Biochemist: The target is a bacterial STAS domain-containing protein.

Target sequence: MSTEWSENIVIRDLADEPDLSEELNDLYVRLAEGPQAGVPSVVLNMAGVTYLNSSNIAQLLRIRRRLVECSKGLRLASVADGVWSIMLLTGLDKVFEFAADKATAIASLQIRESKRS

Starting minibinder: SKRERMERKIRRAIQLAEEVLEAPGPDSQRKLREHVEIFVDLILNYPVPEDTVDELAAMLMSMVHLLN

This is the structural model for those sequences.
């Protein structure tokens, strides 16, 4: 991924701790520091993530909040069974939007952007 | 006021979690879901202090572990 976000859609390939917390914090800081017009839509590739802790959930919601503020989309791609179980138990499955894989997530966001004014 | 509404929602979300964690019972799953609904509403629509966000998320996960 580009560290300078000149793209309409940014993809982040996530992994379990300690990398997960570092990646989510870095992403949030970059989304929060930039002007609203420069914020991209985001795909989070969750294929390498087996568990979410409370800090991870809070950061996902902060990322979602910032993207919503900027009228941009968020997709959680390739969510594994362990993470999916947490989403279902909490009802967060209704809060986030999911895709089977990165390609589907990207396509979903491209369609979203083509319909927005 | 919006600040007063935010504070009431925070107190309600904490109360739900405390009730579940102190005395789990037949309503615990409903209270967990209500906590999450309030938590999401707070994050999306109110300027909640970051340490309060962390506290509510920790309570959420404590309830998940207790009930499952």
């Amino acid at each position: 991924m580009s560290t300078e976000w000149s793209e309409n859609i940014v993809i982040r390939d996530l992994a379990d701790e300690p990398d997960l917390s570092e990646e989510l914090n870095d992403l949030y800081v970059r989304l929060a520091e930039g002007p609203q017009a420069g914020v991209p839509s985001v795909v989070l590739n969750m294929a390498g993530v087996t568990y979410l802790n409370s800090s991870n959930i809070a950061q996902l919601l902060r990322i979602r909040r910032r993207l919503v503020e900027c009228s941009k989309g968020l997709r959680l791609a390739s969510v594994a069974d362990g993470v999916w179980s947490i989403m279902l138990l909490t009802g967060l499955d209704k809060v986030f939007e999911f895709a089977a894989d990165k390609a589907t997530a990207i396509a979903s966001l491209q369609i979203r952007e083509s319909k927005r004014s | 006021s919006k600040r007063e509404r935010m504070e009431r929602k925070i107190r309600r979300a904490i109360q739900l979690a405390e009730e579940v964690l102190e005395a789990p019972g037949p309503d615990s799953q409903r209270k967990l879901r209500e906590h999450v609904e309030i938590f999401v509403d707070l994050i999306l629509n109110y300027p909640v202090p970051e340490d309060t966000v962390d506290e509510l998320a920790a309570m959420l996960m404590s309830m998940v572990h207790l009930l499952n």

All structures and binding effects here are computed estimates, untested by experiment. What is the expected affinity change for L44E+A57E?

Structural biologist: A large decrease, so the starting sequence remains the working design. Binder Leu44 rests against target Arg64 and Arg65; Glu44 forms a salt bridge with Arg64. Binder Glu57 keeps alanine's contact with target Ser54 and adds Ala58, but binder Asp54 loses its salt bridge to target Arg62. Neither swap can be blamed individually.

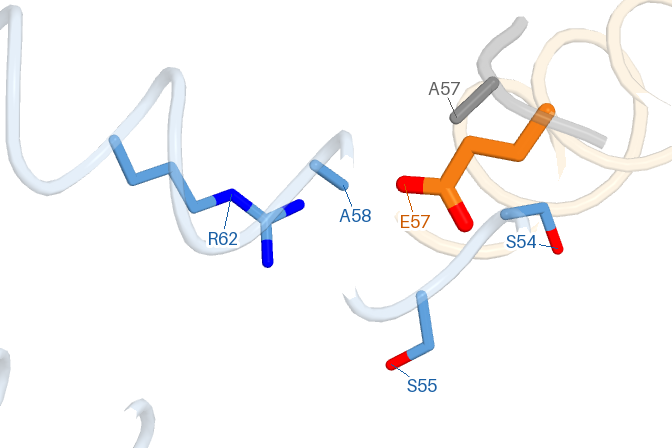
A57E beside target Ser54, Ala58 and Arg62, with the old side chain gray, the new one orange and target residues blue. The close-ups each come from a single predicted structure, whose polar contacts are dashed; some don't hold up in repeat predictions, and the text doesn't count them.

Biochemist: Does H65N show enhanced predicted affinity over the working design?

Structural biologist: Yes, enhanced, and it carries forward. His65, in binder helix 3, touches and hydrogen-bonds to target Tyr51, whereas Asn65 has no steady partner in this model. Other contacts come and go without clearly explaining the gain.

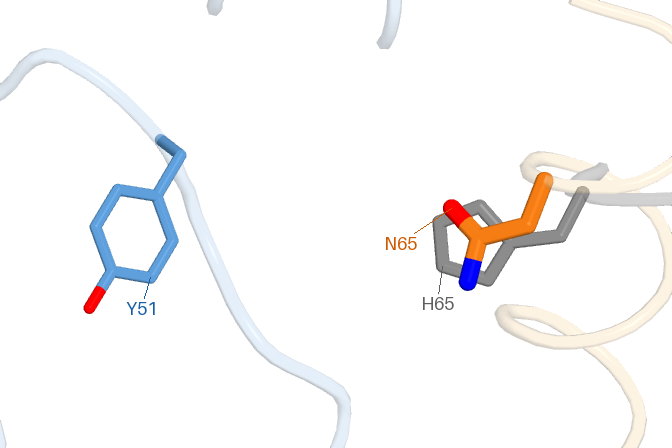
H65N beside target Tyr51.

Biochemist: Does L44Y+E50K make the binder stickier?

Structural biologist: Yes, it is predicted to be much stickier, and both swaps join the working design. In binder helix 2, Leu44 touches only target Arg65, while Tyr44 also reaches Leu61 and Arg64, hydrogen-bonding to the latter. Binder Lys50 gives up glutamate's salt bridge to target Arg62 and finds no lasting replacement. The broader packing may help, though this design cannot separate the swaps.

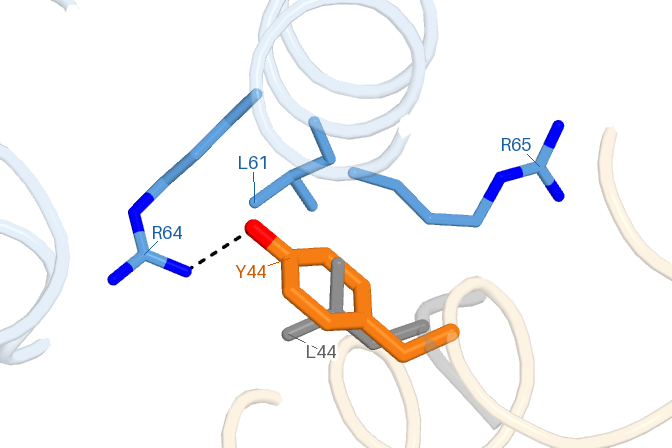
L44Y with target Leu61, Arg64 and Arg65.

Biochemist: What affinity change is expected for M61L?

Structural biologist: A large decrease. Met61, in binder helix 3, lies against target Asn53 and Ser54. Leucine keeps both and adds Ile57, so the contacts do not explain the loss. Perhaps its branched shape fits less comfortably than flexible methionine.

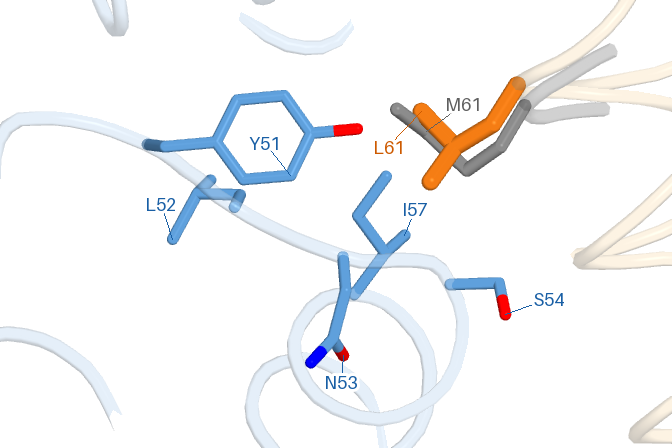
M61L with target Asn53, Ser54 and Ile57.

Biochemist: Does Y44L enhance predicted affinity?

Structural biologist: No, it is greatly diminished. Binder Leu44 retains target Arg65 but loses Leu61 and Arg64, including the hydrogen bond. Because binder Lys50 stays, this reversal isolates the tyrosine's contribution.

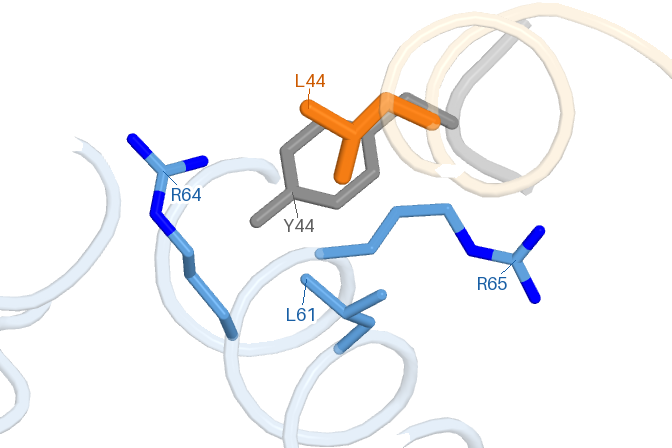
Y44L with target Leu61, Arg64 and Arg65.

Biochemist: Is the binder stickier with K50D+L60A?

Structural biologist: No, it is modelled as much less sticky. In binder helix 3, Asp50 gains a salt bridge to target Arg65. Binder Leu60 only grazes target Ile57 and Thr90, while Ala60 settles against Thr90. However, the binder shifts, and its Gln29 and Leu32 leave target Leu89. The new charge pair apparently cannot compensate.

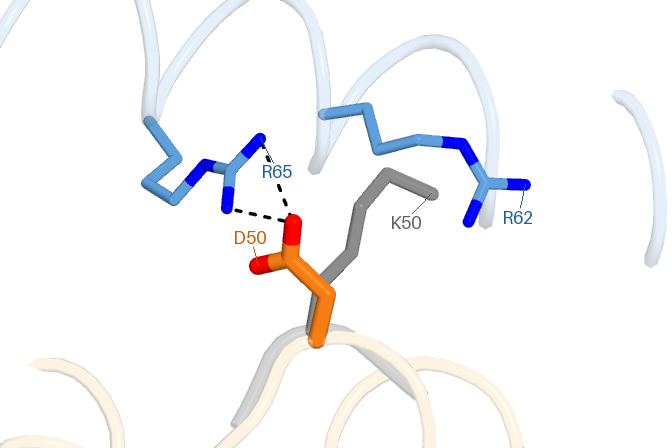
K50D near target Arg62 and Arg65, with the old binder overlaid on the new pose.

Biochemist: How is affinity expected to change with L60Y?

Structural biologist: It falls steeply. Binder Leu60 lightly touches target Ile57 and Thr90, but with tyrosine no reliable complex emerges. The ring may be too bulky for this spot.

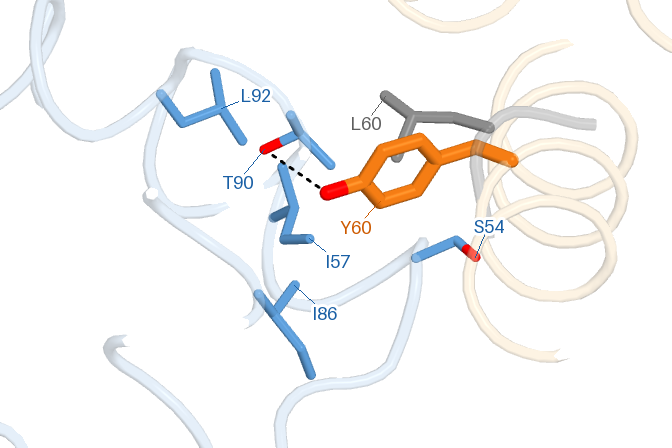
L60Y with target Ile57, Ile86 and Thr90.

Biochemist: Does L60A+M61L show enhanced computed affinity?

Structural biologist: No, diminished. Binder Ala60 has no stable target contact, and binder Leu61 again adds target Ile57. Binder Arg33 also loses touch with target Thr90. The drop is milder than with M61L alone, possibly because alanine leaves its neighbor more room.

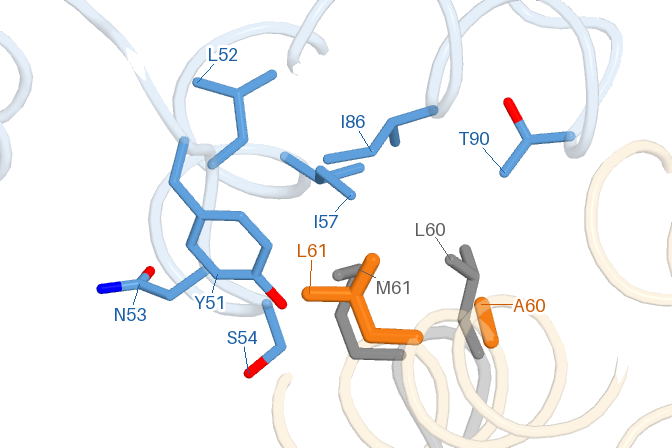
L60A+M61L with target Asn53, Ser54, Ile57 and Thr90.

Biochemist: Does Y44F make the binder stickier?

Structural biologist: No, about equally sticky in the prediction, so tyrosine stays. Binder Phe44 still covers target Leu61, Arg64 and Arg65, without the hydrogen bond to Arg64. That suggests the aromatic ring matters more than the hydroxyl: a flat ring can lie against both leucine and the long side chain of arginine.

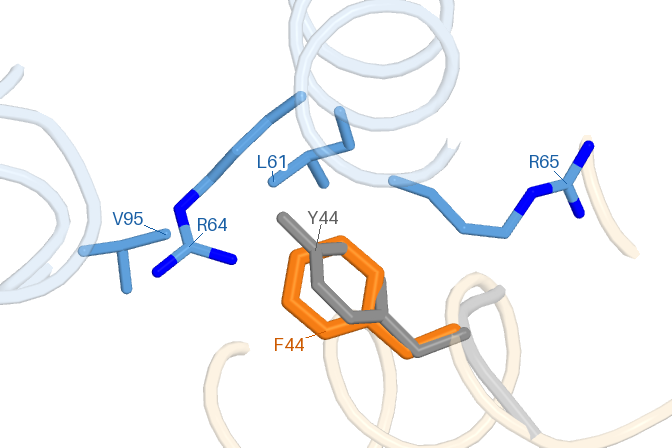
Y44F with target Leu61, Arg64, Arg65 and Val95.

Biochemist: What is the expected affinity change for Y44L+M61L?

Structural biologist: A large decrease. This replaces both the ring against target Leu61 and the methionine against target Asn53 and Ser54. Each swap is costly alone, and together they leave the binder's placement uncertain.

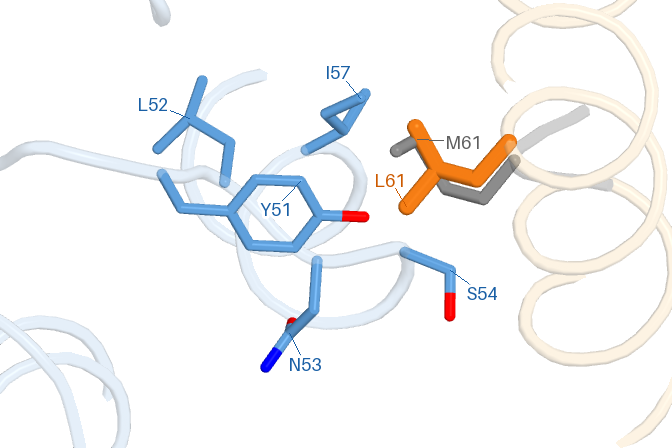
M61L with target Tyr51, Asn53, Ser54 and Ile57.

Biochemist: Is modelled affinity enhanced by F39W?

Structural biologist: No, sharply diminished. Phe39, in binder helix 2, sits against target Ala58 and Leu61. Tryptophan keeps those and adds Ile57, while binder Tyr44 gains hydrogen bonds. These additions do not account for the decline, though the larger ring might strain the fit.

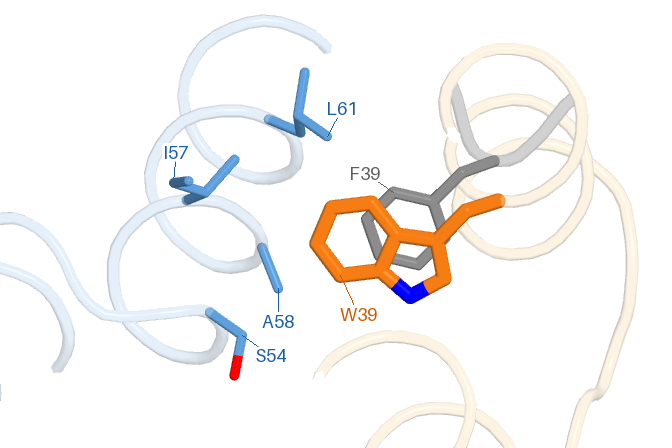
F39W with target Ile57, Ala58 and Leu61.

Biochemist: Does R33Y+A57T give a stickier design?

Structural biologist: No, it is predicted to be far less sticky. Arg33, in binder helix 2, hydrogen-bonds to the backbone of target Leu88 and Leu89. With the swaps, the binder sits differently: its Tyr33 meets target Leu61 and Arg62, and its position 57 moves from target Ser54 to Thr90. Either swap could drive the rearrangement.

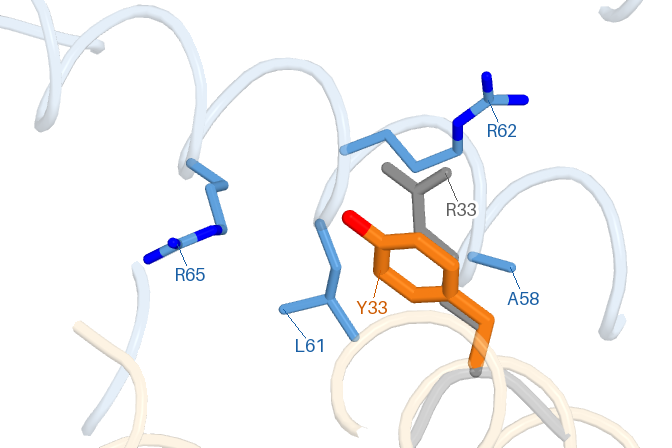
R33Y near target Leu61 and Arg62, with the old binder overlaid on the new pose.

Biochemist: What is Q29E expected to do to affinity?

Structural biologist: Lower it greatly. In binder helix 2, Glu29 touches target Leu89 just as glutamine does, but binder Leu32 loses target Thr90. A charge beside a nonpolar leucine may be unfavorable, since charged groups give up water reluctantly.

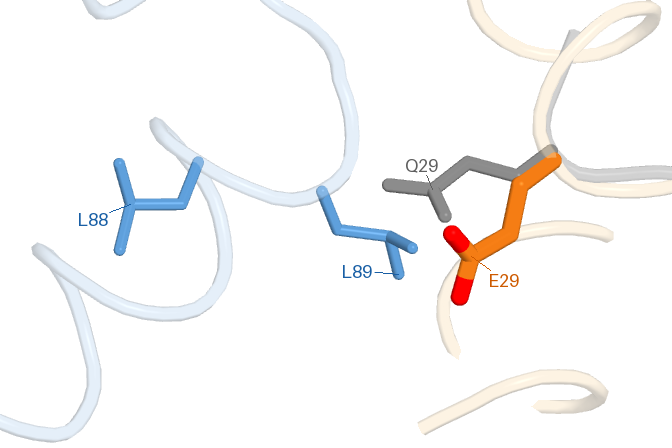
Q29E with target Leu88 and Leu89.

Biochemist: Does V36I+Y44L show enhanced predicted affinity?

Structural biologist: No, it is much diminished, with no dependable binding arrangement. Val36, in binder helix 2, ordinarily nestles against target Thr90 and Leu92. Removing the binder's Tyr44 ring is already damaging alone, so this says little about isoleucine.

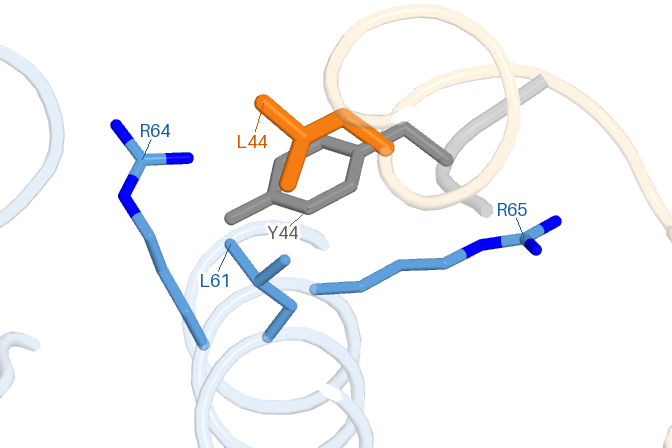
Y44L beside target Leu61, Arg64 and Arg65.

Biochemist: Does R33L make the binder stickier?

Structural biologist: No, far less sticky by prediction, and it cannot be placed reliably. Leucine's side chain cannot donate the hydrogen bonds that binder Arg33 makes to the backbone of target Leu88 and Leu89. Those bonds plausibly help orient the binder.

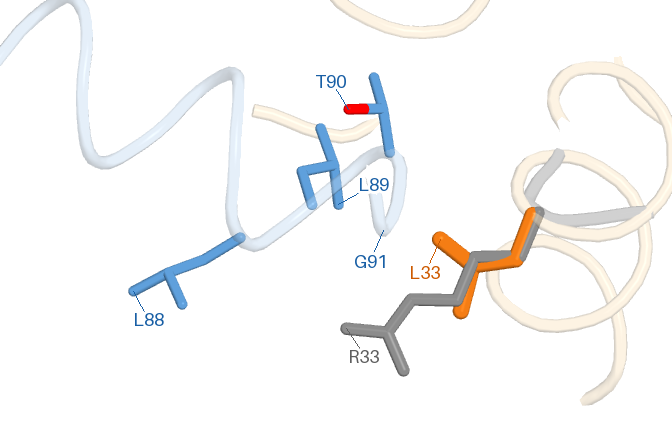
R33L overlaid on the earlier pose, near target Leu88, Leu89, Thr90 and Gly91.

Biochemist: What affinity change is expected from A57H?

Structural biologist: A large decrease. Ala57, in binder helix 3, rests on target Ser54. Histidine yields no trustworthy complex, so crowding at this close approach is plausible but unconfirmed.

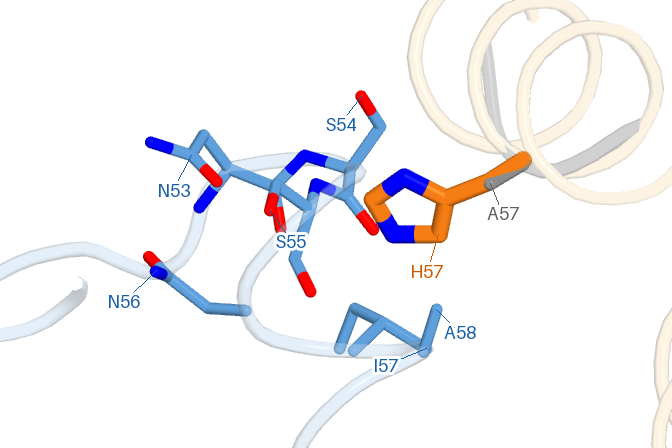
A57H overlaid on the earlier pose, near target Ser54, Ile57 and Ala58.

Biochemist: Does R33E+V36I enhance computed affinity?

Structural biologist: No, it is comparable, and the working design stays. The binder adopts another orientation. Its position 33 trades the target's Leu88 and Leu89 backbone for Ala58 and a salt bridge with Arg62, while its position 36 moves from target Thr90 and Leu92 to Ser54 and Ile57. The tie therefore does not show that the original interface tolerates these swaps.

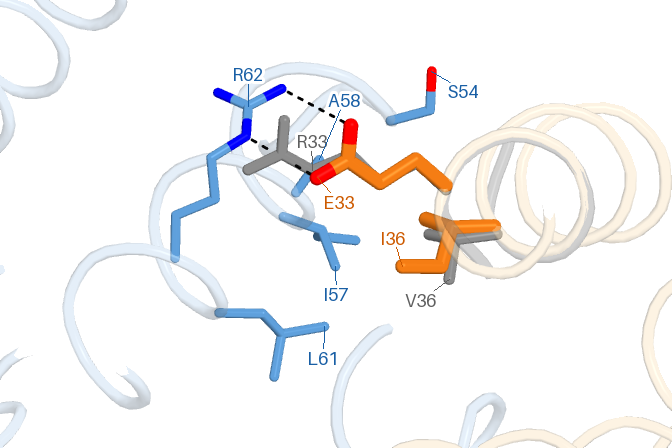
R33E+V36I near target Ser54, Ile57, Ala58 and Arg62, with the old binder overlaid on the new pose.

Biochemist: Which design is best overall?

Structural biologist: L44Y+E50K+H65N, predicted to bind far better than the start, with a confidently modelled interface.

Final sequence: SKRERMERKIRRAIQLAEEVLEAPGPDSQRKLREHVEIFVDLIYNYPVPKDTVDELAAMLMSMVNLLN

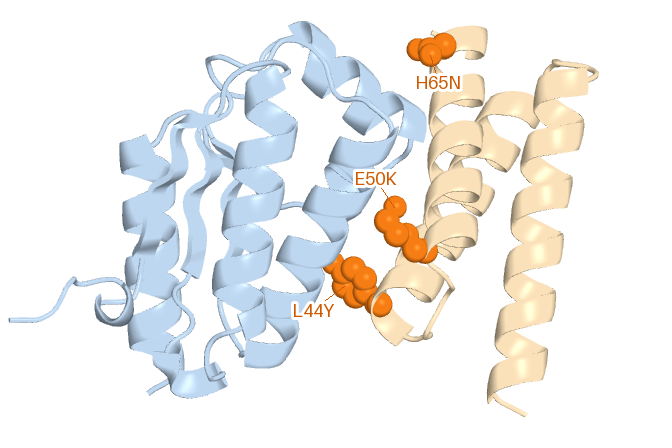
The final complex, with the target pale blue, the binder pale orange and side chains that differ from the start as orange spheres.

Biochemist: What does this target want from a binder?

Structural biologist: The predictions favor an aromatic ring at binder position 44, tyrosine or phenylalanine, across target Leu61, Arg64 and Arg65. Nearby, binder Phe39, Val40 and Ile43 supply nonpolar cover for target Leu61. Along the target stretch from Leu88 to Leu92, this orientation favors the binder's Arg33 for backbone hydrogen bonds and a neutral Gln29, with Leu32 and Val36 adding packing.

On binder helix 3, they favor small Ala57 and flexible Met61 against target Ser54, along with keeping binder Leu60. Binder Asn65 is preferred to histidine and does hydrogen-bond to target Tyr51 in the final model, while the contribution of binder Lys50 remains unresolved.

They argue against leucine at binder positions 33, 44 and 61, glutamate at 29, and bulkier side chains at 39, 57 and 60. Extra contacts or a new salt bridge are no guarantee of better predicted binding; shape appears to count for more.